Designing a minibinder against a Rhizobium rosettiformans protein

The surface this binder covers is a stretch of beta strands, rich in aromatic side chains and bordered by helices and loops that carry polar and charged groups. It belongs to the large polyvalent protein associated domain-containing protein of Rhizobium rosettiformans, and the sequence used may be one domain of it. The binder has 71 residues and three helices. All structures and outcomes here are computed, so the effects on binding, however plausible, remain unmeasured predictions.

Target sequence: MSAVPTSNYRSISTPETAKLIRALMKKRFPEVKAKVHSHRYAGGSSIDVKVDFERSDNPERWDEIIGLLDGFSGQGFDGMIDMTFYKHSWLNPDGTATLAKHTGTQGSGGSYEAVDNPAPDEKSEFVHFHANHVFLSYDWSSAR

Starting design: QDYESREEYLAAMEALAREVEERAARSSSRSYLLFVLDKIRDYRRQVEGSRDPADWRYYARQARELARRVR

Backbone model:
């Protein structure tokens, strides 16, 4: 499969990315109360997801949520060379976001090979999410 | 790095937060570094509230990785 042309992608704003995450959390984890907030700073933005259970209470579910959130980040990070890299995602009809494309870091001496994955579904959309980080933590206000 | 007590994790995370705070005072990326500082302190509060050493290790690791990413 040849690479998807970059000019065909849609940019997804941080607030819309947060909205997509809320919808996915409600669909996949209806028993979890999740709060999703975006935050902006000079040069970027991030999303905080706070859930009503502690990681130690259910590490498997925590890791499952982490895996689903990763696709909504528009950046990866190579800790071997302290380098961020842009990535594009597939926004899928089931509401998930999966890795579509990045150039990797091996051209700069890092460990990430380039990726160019085919669409998982004919209706998947090629996008870039404007979220530098997507964080997950426990919502201590939910302890009551 | 694995410590044995919550207090050791809290001290290590505060040292990390102070390092980021000092960088923010000198950086053209001040807005982002102040956001990162606040997030590291939020992770530290997660450690303060948890009785489980696995959570202490987890949030300390998240804080270290975040600090390294913004170096």
């Amino acid at each position: 499969m040849s690479a998807v042309p970059t000019s065909n992608y849609r940019s997804i704003s941080t607030p819309e990315t947060a909205k997509l995450i809320r919808a996915l959390m409600k669909k996949r984890f209806p028993e979890v109360k999740a709060k999703v907030h975006s935050h902006r700073y000079a040069g970027g933005s991030s999303i905080d997801v706070k859930v009503d259970f502690e990681r130690s209470d259910n590490p498997e579910r925590w890791d499952e949520i982490i895996g689903l959130l990763d696709g909504f980040s528009g950046q990866g990070f190579d800790g071997m060379i302290d380098m961020t890299f842009y990535k594009h995602s597939w926004l899928n009809p089931d509401g998930t976001a999966t890795l579509a494309k990045h150039t990797g870091t091996q051209g700069s001496g890092g460990s990430y090979e380039a990726v160019d994955n085919p669409a998982p579904d004919e209706k998947s959309e090629f996008v870039h999410f404007h979220a530098n980080h997507v964080f997950l933590s426990y919502d201590w206000s939910s302890a009551r | 790095q694995d410590y044995e007590s919550r207090e050791e994790y809290l001290a290590a995370m505060e040292a990390l937060a102070r390092e980021v705070e000092e960088r923010a005072a000198r950086s053209s990326s001040r807005s982002y570094l102040l956001f990162v500082l606040d997030k590291i302190r939020d992770y530290r509060r997660q450690v303060e509230g948890s009785r489980d050493p696995a959570d202490w290790r987890y949030y300390a690791r998240q804080a270290r990785e975040l600090a390294r990413r913004v170096r």

At the start, the binder meets the target with helices 2 and 3. Its F35, K39 and L66 gather around target F135, while Y32 rests on target Y41 and Q46 hydrogen bonds to target Y138 and W140. Helix 3 runs from target S56 and W62 at one end to target F77 and D82 at the other. Below, residues belong to the binder unless identified as the target's, and each candidate is made from, and compared with, the best design so far.

1. The first candidate carries S31R, K39R and R68H, and ranks worse than the starting design. In helix 2, R31 loses the serine's hydrogen bond to the backbone of target A42. R39 keeps the salt bridge to target D48 but brings its positive charge close to target K50. In helix 3, H68 trades a salt bridge with target D82 for a hydrogen bond and packing. Poorer charge pairing is a plausible cause, though no edit is tested alone.

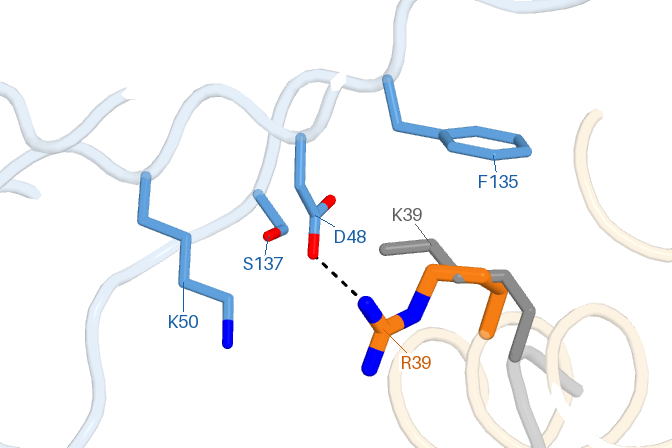
K39R beside target D48, K50 and F135, with the old side chain gray, the new one orange and target residues blue. In every panel, a dashed line is a polar contact in that particular model; the text counts only contacts that most of the models share.

2. With R45T, Q46W and L66V, the design ranks far worse. It cannot be placed reliably on the target, so only the old contacts offer clues. R45 merely grazes target W140, whereas Q46 hydrogen bonds to that residue and to the backbone of target Y138, and L66 lies against target F135. The bulky tryptophan and the shorter valine are therefore the likelier culprits.

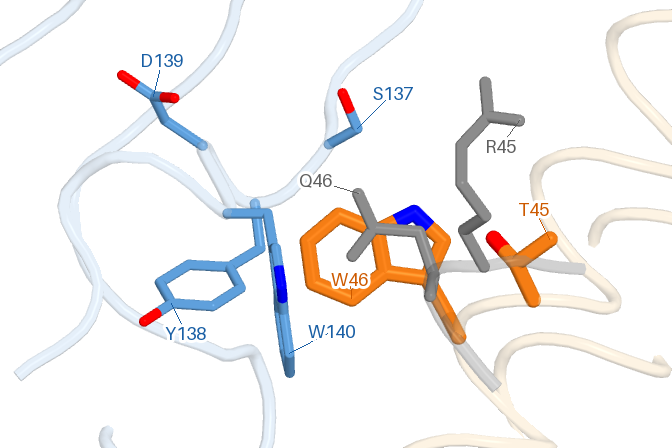
Q46W and R45T near target Y138 and W140.

3. Y32F and E65K together rank far worse. F32 still rests on target Y41 but lacks the hydroxyl that bonds to target H133, and R69 loses its bond to the backbone of target N132. In helix 3, K65 reverses the charge at a position with no steady contact and only brushes target F77. The lost bonds may matter, but the charge reversal cannot be excluded.

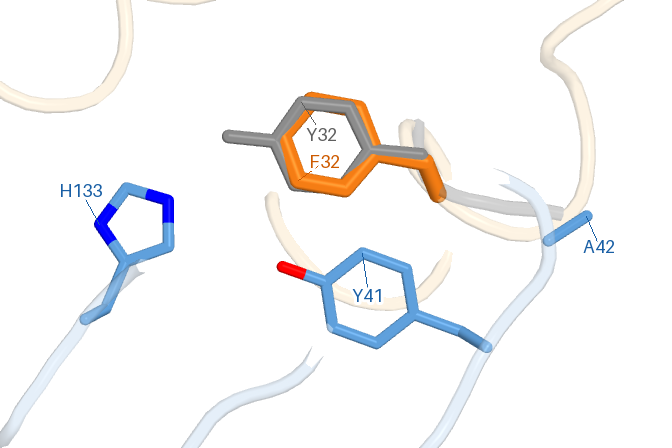
Y32F with target Y41, A42 and H133.

4. Combining Q46M, R68I and R69V gives a candidate that ranks worse. All three new side chains find packing partners: M46 on target E54, Y138 and W140, and I68 and V69 around target F77. Gone, however, are the hydrogen bonds of Q46 and R69 and the salt bridge from R68 to target D82. Hydrophobic contact apparently does not repay the loss of this set of polar interactions.

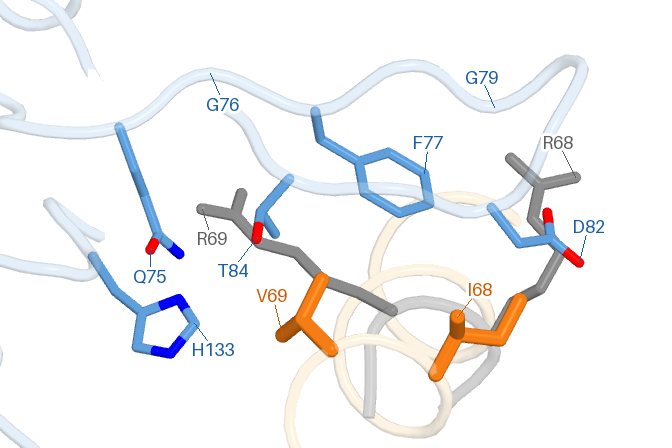
R69V and R68I among target Q75, F77, D82, T84 and H133.

5. The next candidate pairs Q46K with R69Y and ranks far worse. No dependable model of the complex emerges. Lysine can donate hydrogen bonds but, unlike glutamine, cannot accept one, so it may suit target Y138 and W140 poorly. The tyrosine replaces an arginine that bonds to target Q75 and N132, and the two effects cannot be separated here.

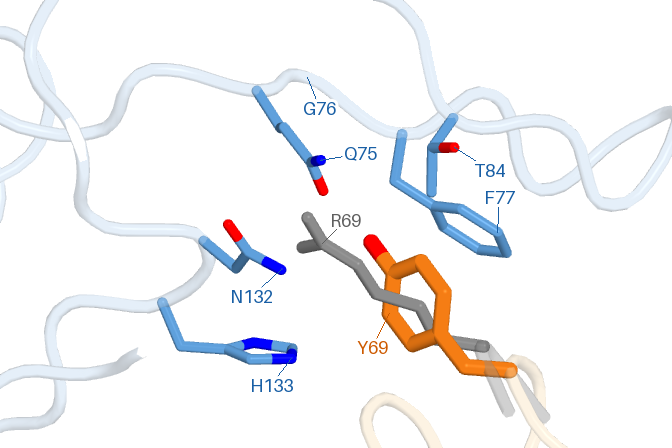
R69Y laid onto the earlier design's pose, near target Q75, F77, N132 and H133.

6. Q46K, L66M and R71K also rank far worse, again with the binder's placement uncertain. R71, at the chain's end, has only a glancing contact with target D82 to lose. Suspicion falls more on Q46K, shared with candidate 5, and on the flexible methionine that replaces the leucine against target F135.

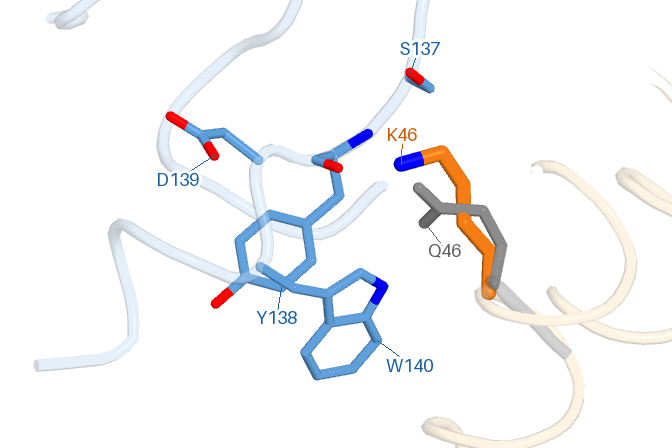
Q46K laid onto the earlier design's pose, beside target Y138 and W140.

7. D52E and Y58D make a candidate that ranks far worse. In the loop before helix 3, E52 keeps little of the aspartate's contact with target S56. D58 gains a salt bridge to target R55 and still hydrogen bonds to target W62, but no longer packs against that tryptophan. The binder shifts, and Q46 loses its bond to target Y138. The aromatic ring may help seat helix 3 in a way that a charge pair cannot.

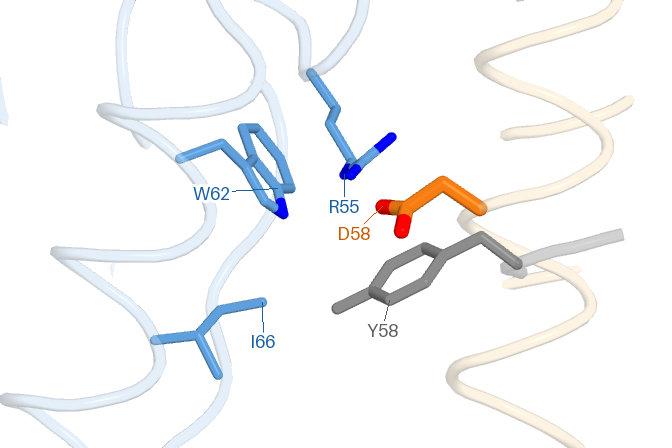
Y58D with target R55, W62 and I66.

8. A candidate with F35L, D55T and R68K ranks far worse, so the starting design remains the best so far. The binder moves, with L35 leaving target F135 for the neighborhood of target G44 and H133. T55 bonds to target E54 but gives up the aspartate's links to target R55 and S56, and K68 fails to hold target D82. Losses at both ends of helix 3 may contribute.

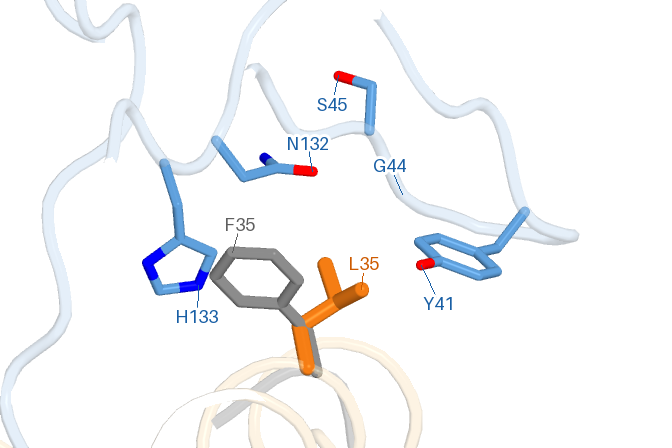
F35L near target Y41, G44 and H133, with the old binder laid onto the new pose.

9. With S31G and G49R, the candidate ranks better and becomes the best design so far. Near the end of helix 2, R49 lays a long side chain against target W140, which glycine scarcely reaches. New hydrogen bonds join S50 to target E54 and Y59 to the backbone of target Y138. These gains probably outweigh the loss of contact with target A42 at position 31, suggesting that this contact is dispensable.

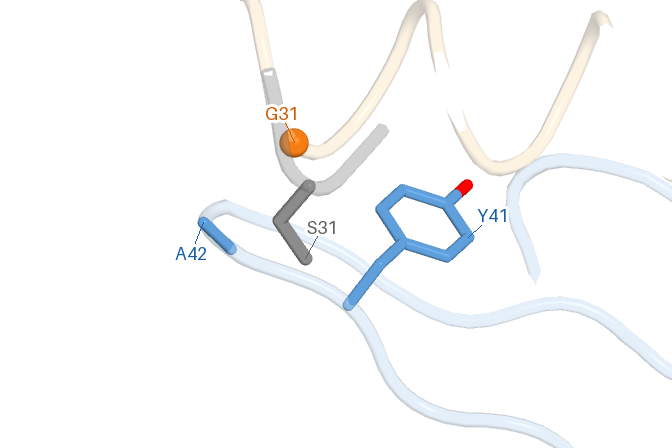
S31G beside target Y41 and A42.

10. Adding F35M, D55N and R69Y gives a design that ranks better, and all three edits are carried forward. D55 sits close to the like charge of target E54, whereas neutral N55 hydrogen bonds to it and keeps the bonds to target S56, which plausibly helps. M35 stays on target Y41 and F135. Y69 leaves target Q75, F77 and H133 for target Y112, while R23 and S29 gain bonds to target D82. Since R69Y is tolerated here, Q46K looks the likelier problem in candidate 5.

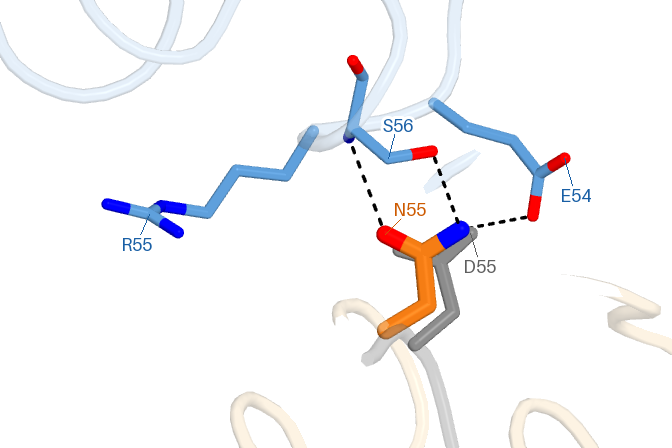
D55N with target E54, R55 and S56.

11. S27N, K39L and L66V rank far worse than candidate 10. L39 and V66 both still touch target F135, but leucine cannot replace the lysine's salt bridge to target D48. In the loop before helix 2, N27 loses a faint contact with target D82, and the binder shifts, taking away the bonds that R23 and S29 make there. The missing D48 salt bridge is one likely cost, and the smaller side chain at 66 may be another.

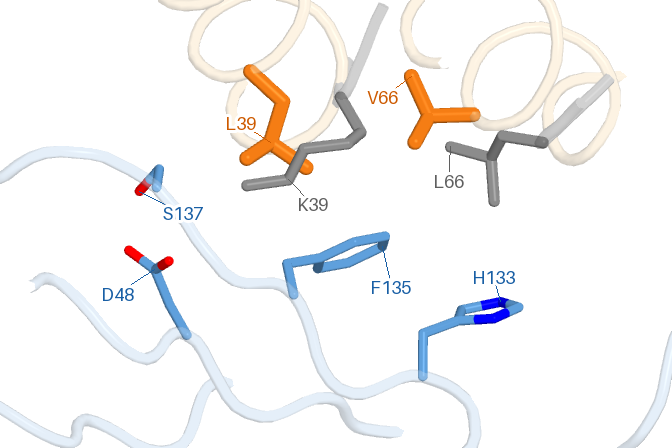
K39L and L66V near target D48, H133 and F135.

12. The pair S29K and L66E ranks far worse. K29 exchanges a hydrogen bond to the backbone of target D82 for one to target T84, along with packing on target F77. E66 remains against target F135, but now presents a carboxylate to a nonpolar ring. Stripping water from that charge is expected to weaken binding, although the loop edit may share the blame.

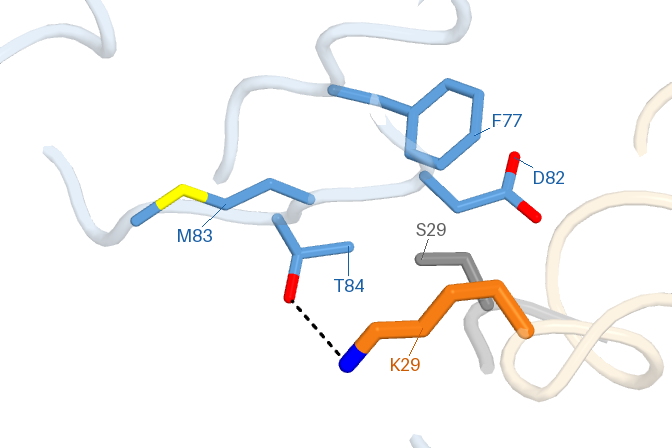
S29K among target F77, D82, M83 and T84.

13. Y32L with V70M ranks about the same, and neither edit is kept. In candidate 10, Y32 lies on target F77 and T84 with no bond to target H133, so leucine has no hydrogen bond to lose and settles against target Y41 and F77. M70 extends the valine's contact with target F77 to target H133 and F135 and adds a backbone hydrogen bond. The contacts do not explain why this brings no gain.

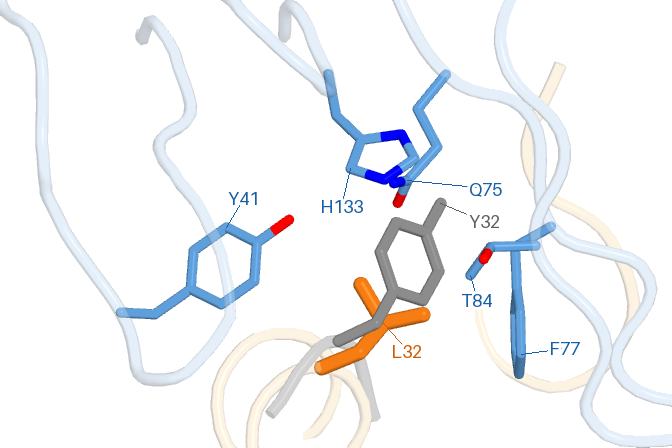
Y32L with target Y41, F77, T84 and H133.

14. When S27P, L66V and R71F are combined, the design ranks far worse. Neither P27 nor F71 holds a steady contact, and R23 and S29 lose their bonds to target D82, perhaps because proline constrains the loop. V66 still meets target F135. Its recurrence in poorly ranked candidates suggests that valine, shorter than leucine and less suited to a helix, fits this site badly.

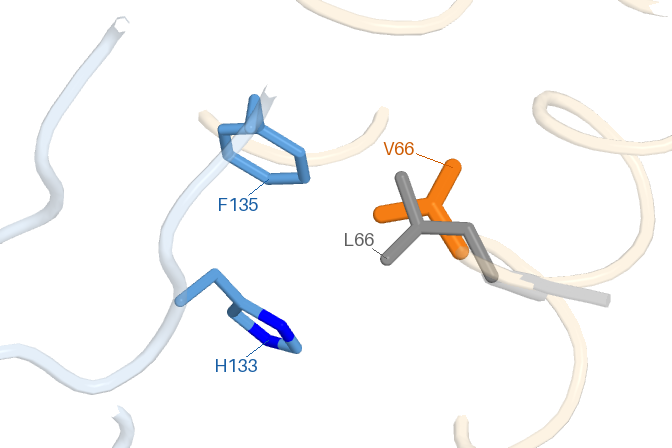
L66V beside target H133 and F135.

15. The candidate bearing S29Y, N55L and A67Q ranks far worse. Y29 spreads over target F77, D82, M83 and T84 but loses the serine's hydrogen bond, and position 67 has no steady contact before or after. L55 touches target E54 and S56 without bonding to either, and the neighboring contacts of S50 and D52 disappear too. This polar patch seems a poor home for leucine.

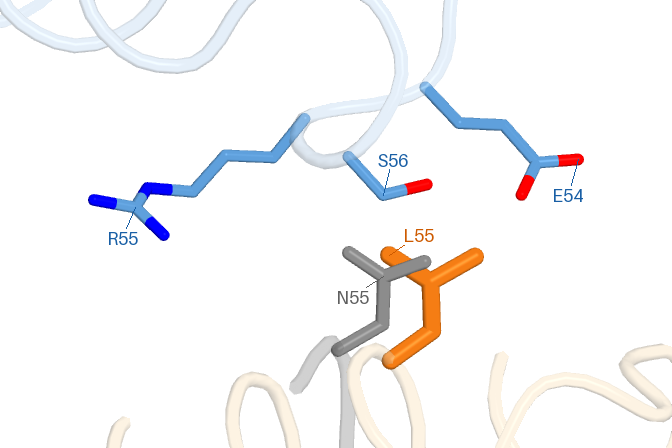
N55L with target E54, R55 and S56.

16. E21D, L33F and Y43F yield a candidate that ranks better and replaces the best design so far. In helix 2, F43 packs against target F135, which the tyrosine hardly reaches, plausibly filling out the nonpolar cluster there. F33 gives up the leucine's contact with target F77, and position 21, in helix 1, stays clear of the interface. Y32 returns to target Y41 and R68 gains contacts with target F77 and G79, while R23 and S29 release target D82. Indirect effects may thus contribute, and no single edit can take the credit.

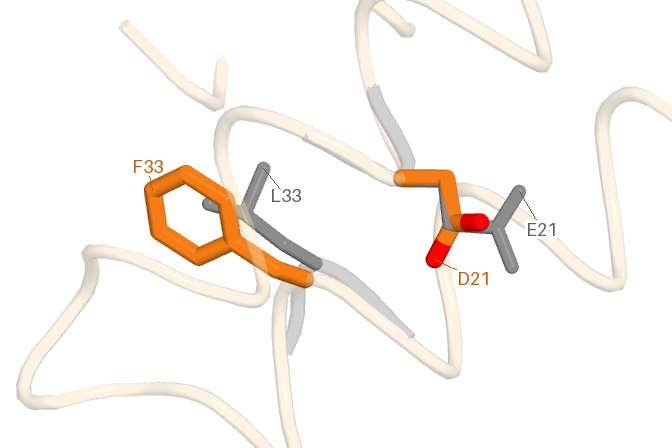
L33F and E21D, with the old binder laid onto the new pose and no target residue close enough to be drawn.

Candidate 16 is the best design overall. It ranks far better than the start, has a confidently predicted interface, and carries E21D, S31G, L33F, F35M, Y43F, G49R, D55N and R69Y.

Final design: QDYESREEYLAAMEALAREVDERAARSSSRGYFLMVLDKIRDFRRQVERSRDPANWRYYARQARELARYVR

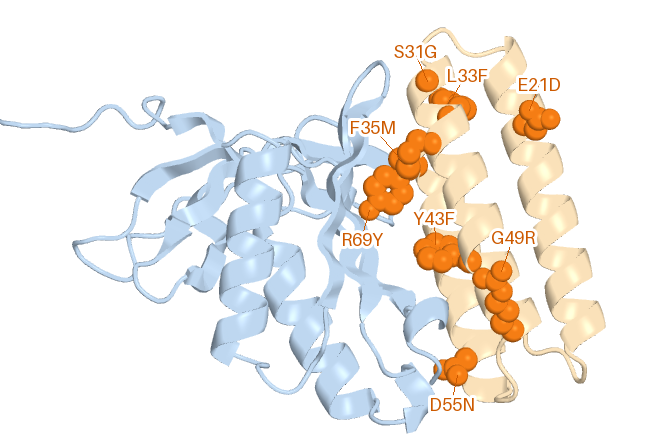
The whole final complex, with the target pale blue, the binder pale orange and side chains that differ from the start as orange spheres.

The predictions favor a nonpolar center flanked by well-matched polar groups, though every preference is inferred from edits made in combination. At the center, M35, F43 and L66 surround target F135, and K39 both touches that ring and pairs with target D48. On one side, the favored arrangement has an amide at 46 to bond with target Y138 and W140, a long side chain at 49 to lie on target W140, a neutral hydrogen bonding residue at 55 for target E54 and S56, and an aromatic ring at 58 for target W62. On the other, tyrosines at 32 and 69 cover target Y41, F77 and H133, and arginine at 68 pairs with target D82.

The predictions argue most consistently against replacing Q46, L66 or R68, since every candidate that does so ranks worse or far worse. They also discourage placing like charges together, setting a charge against target F135, and trading hydrogen bonds or salt bridges at 39, 46 and 55 for hydrophobic contact alone.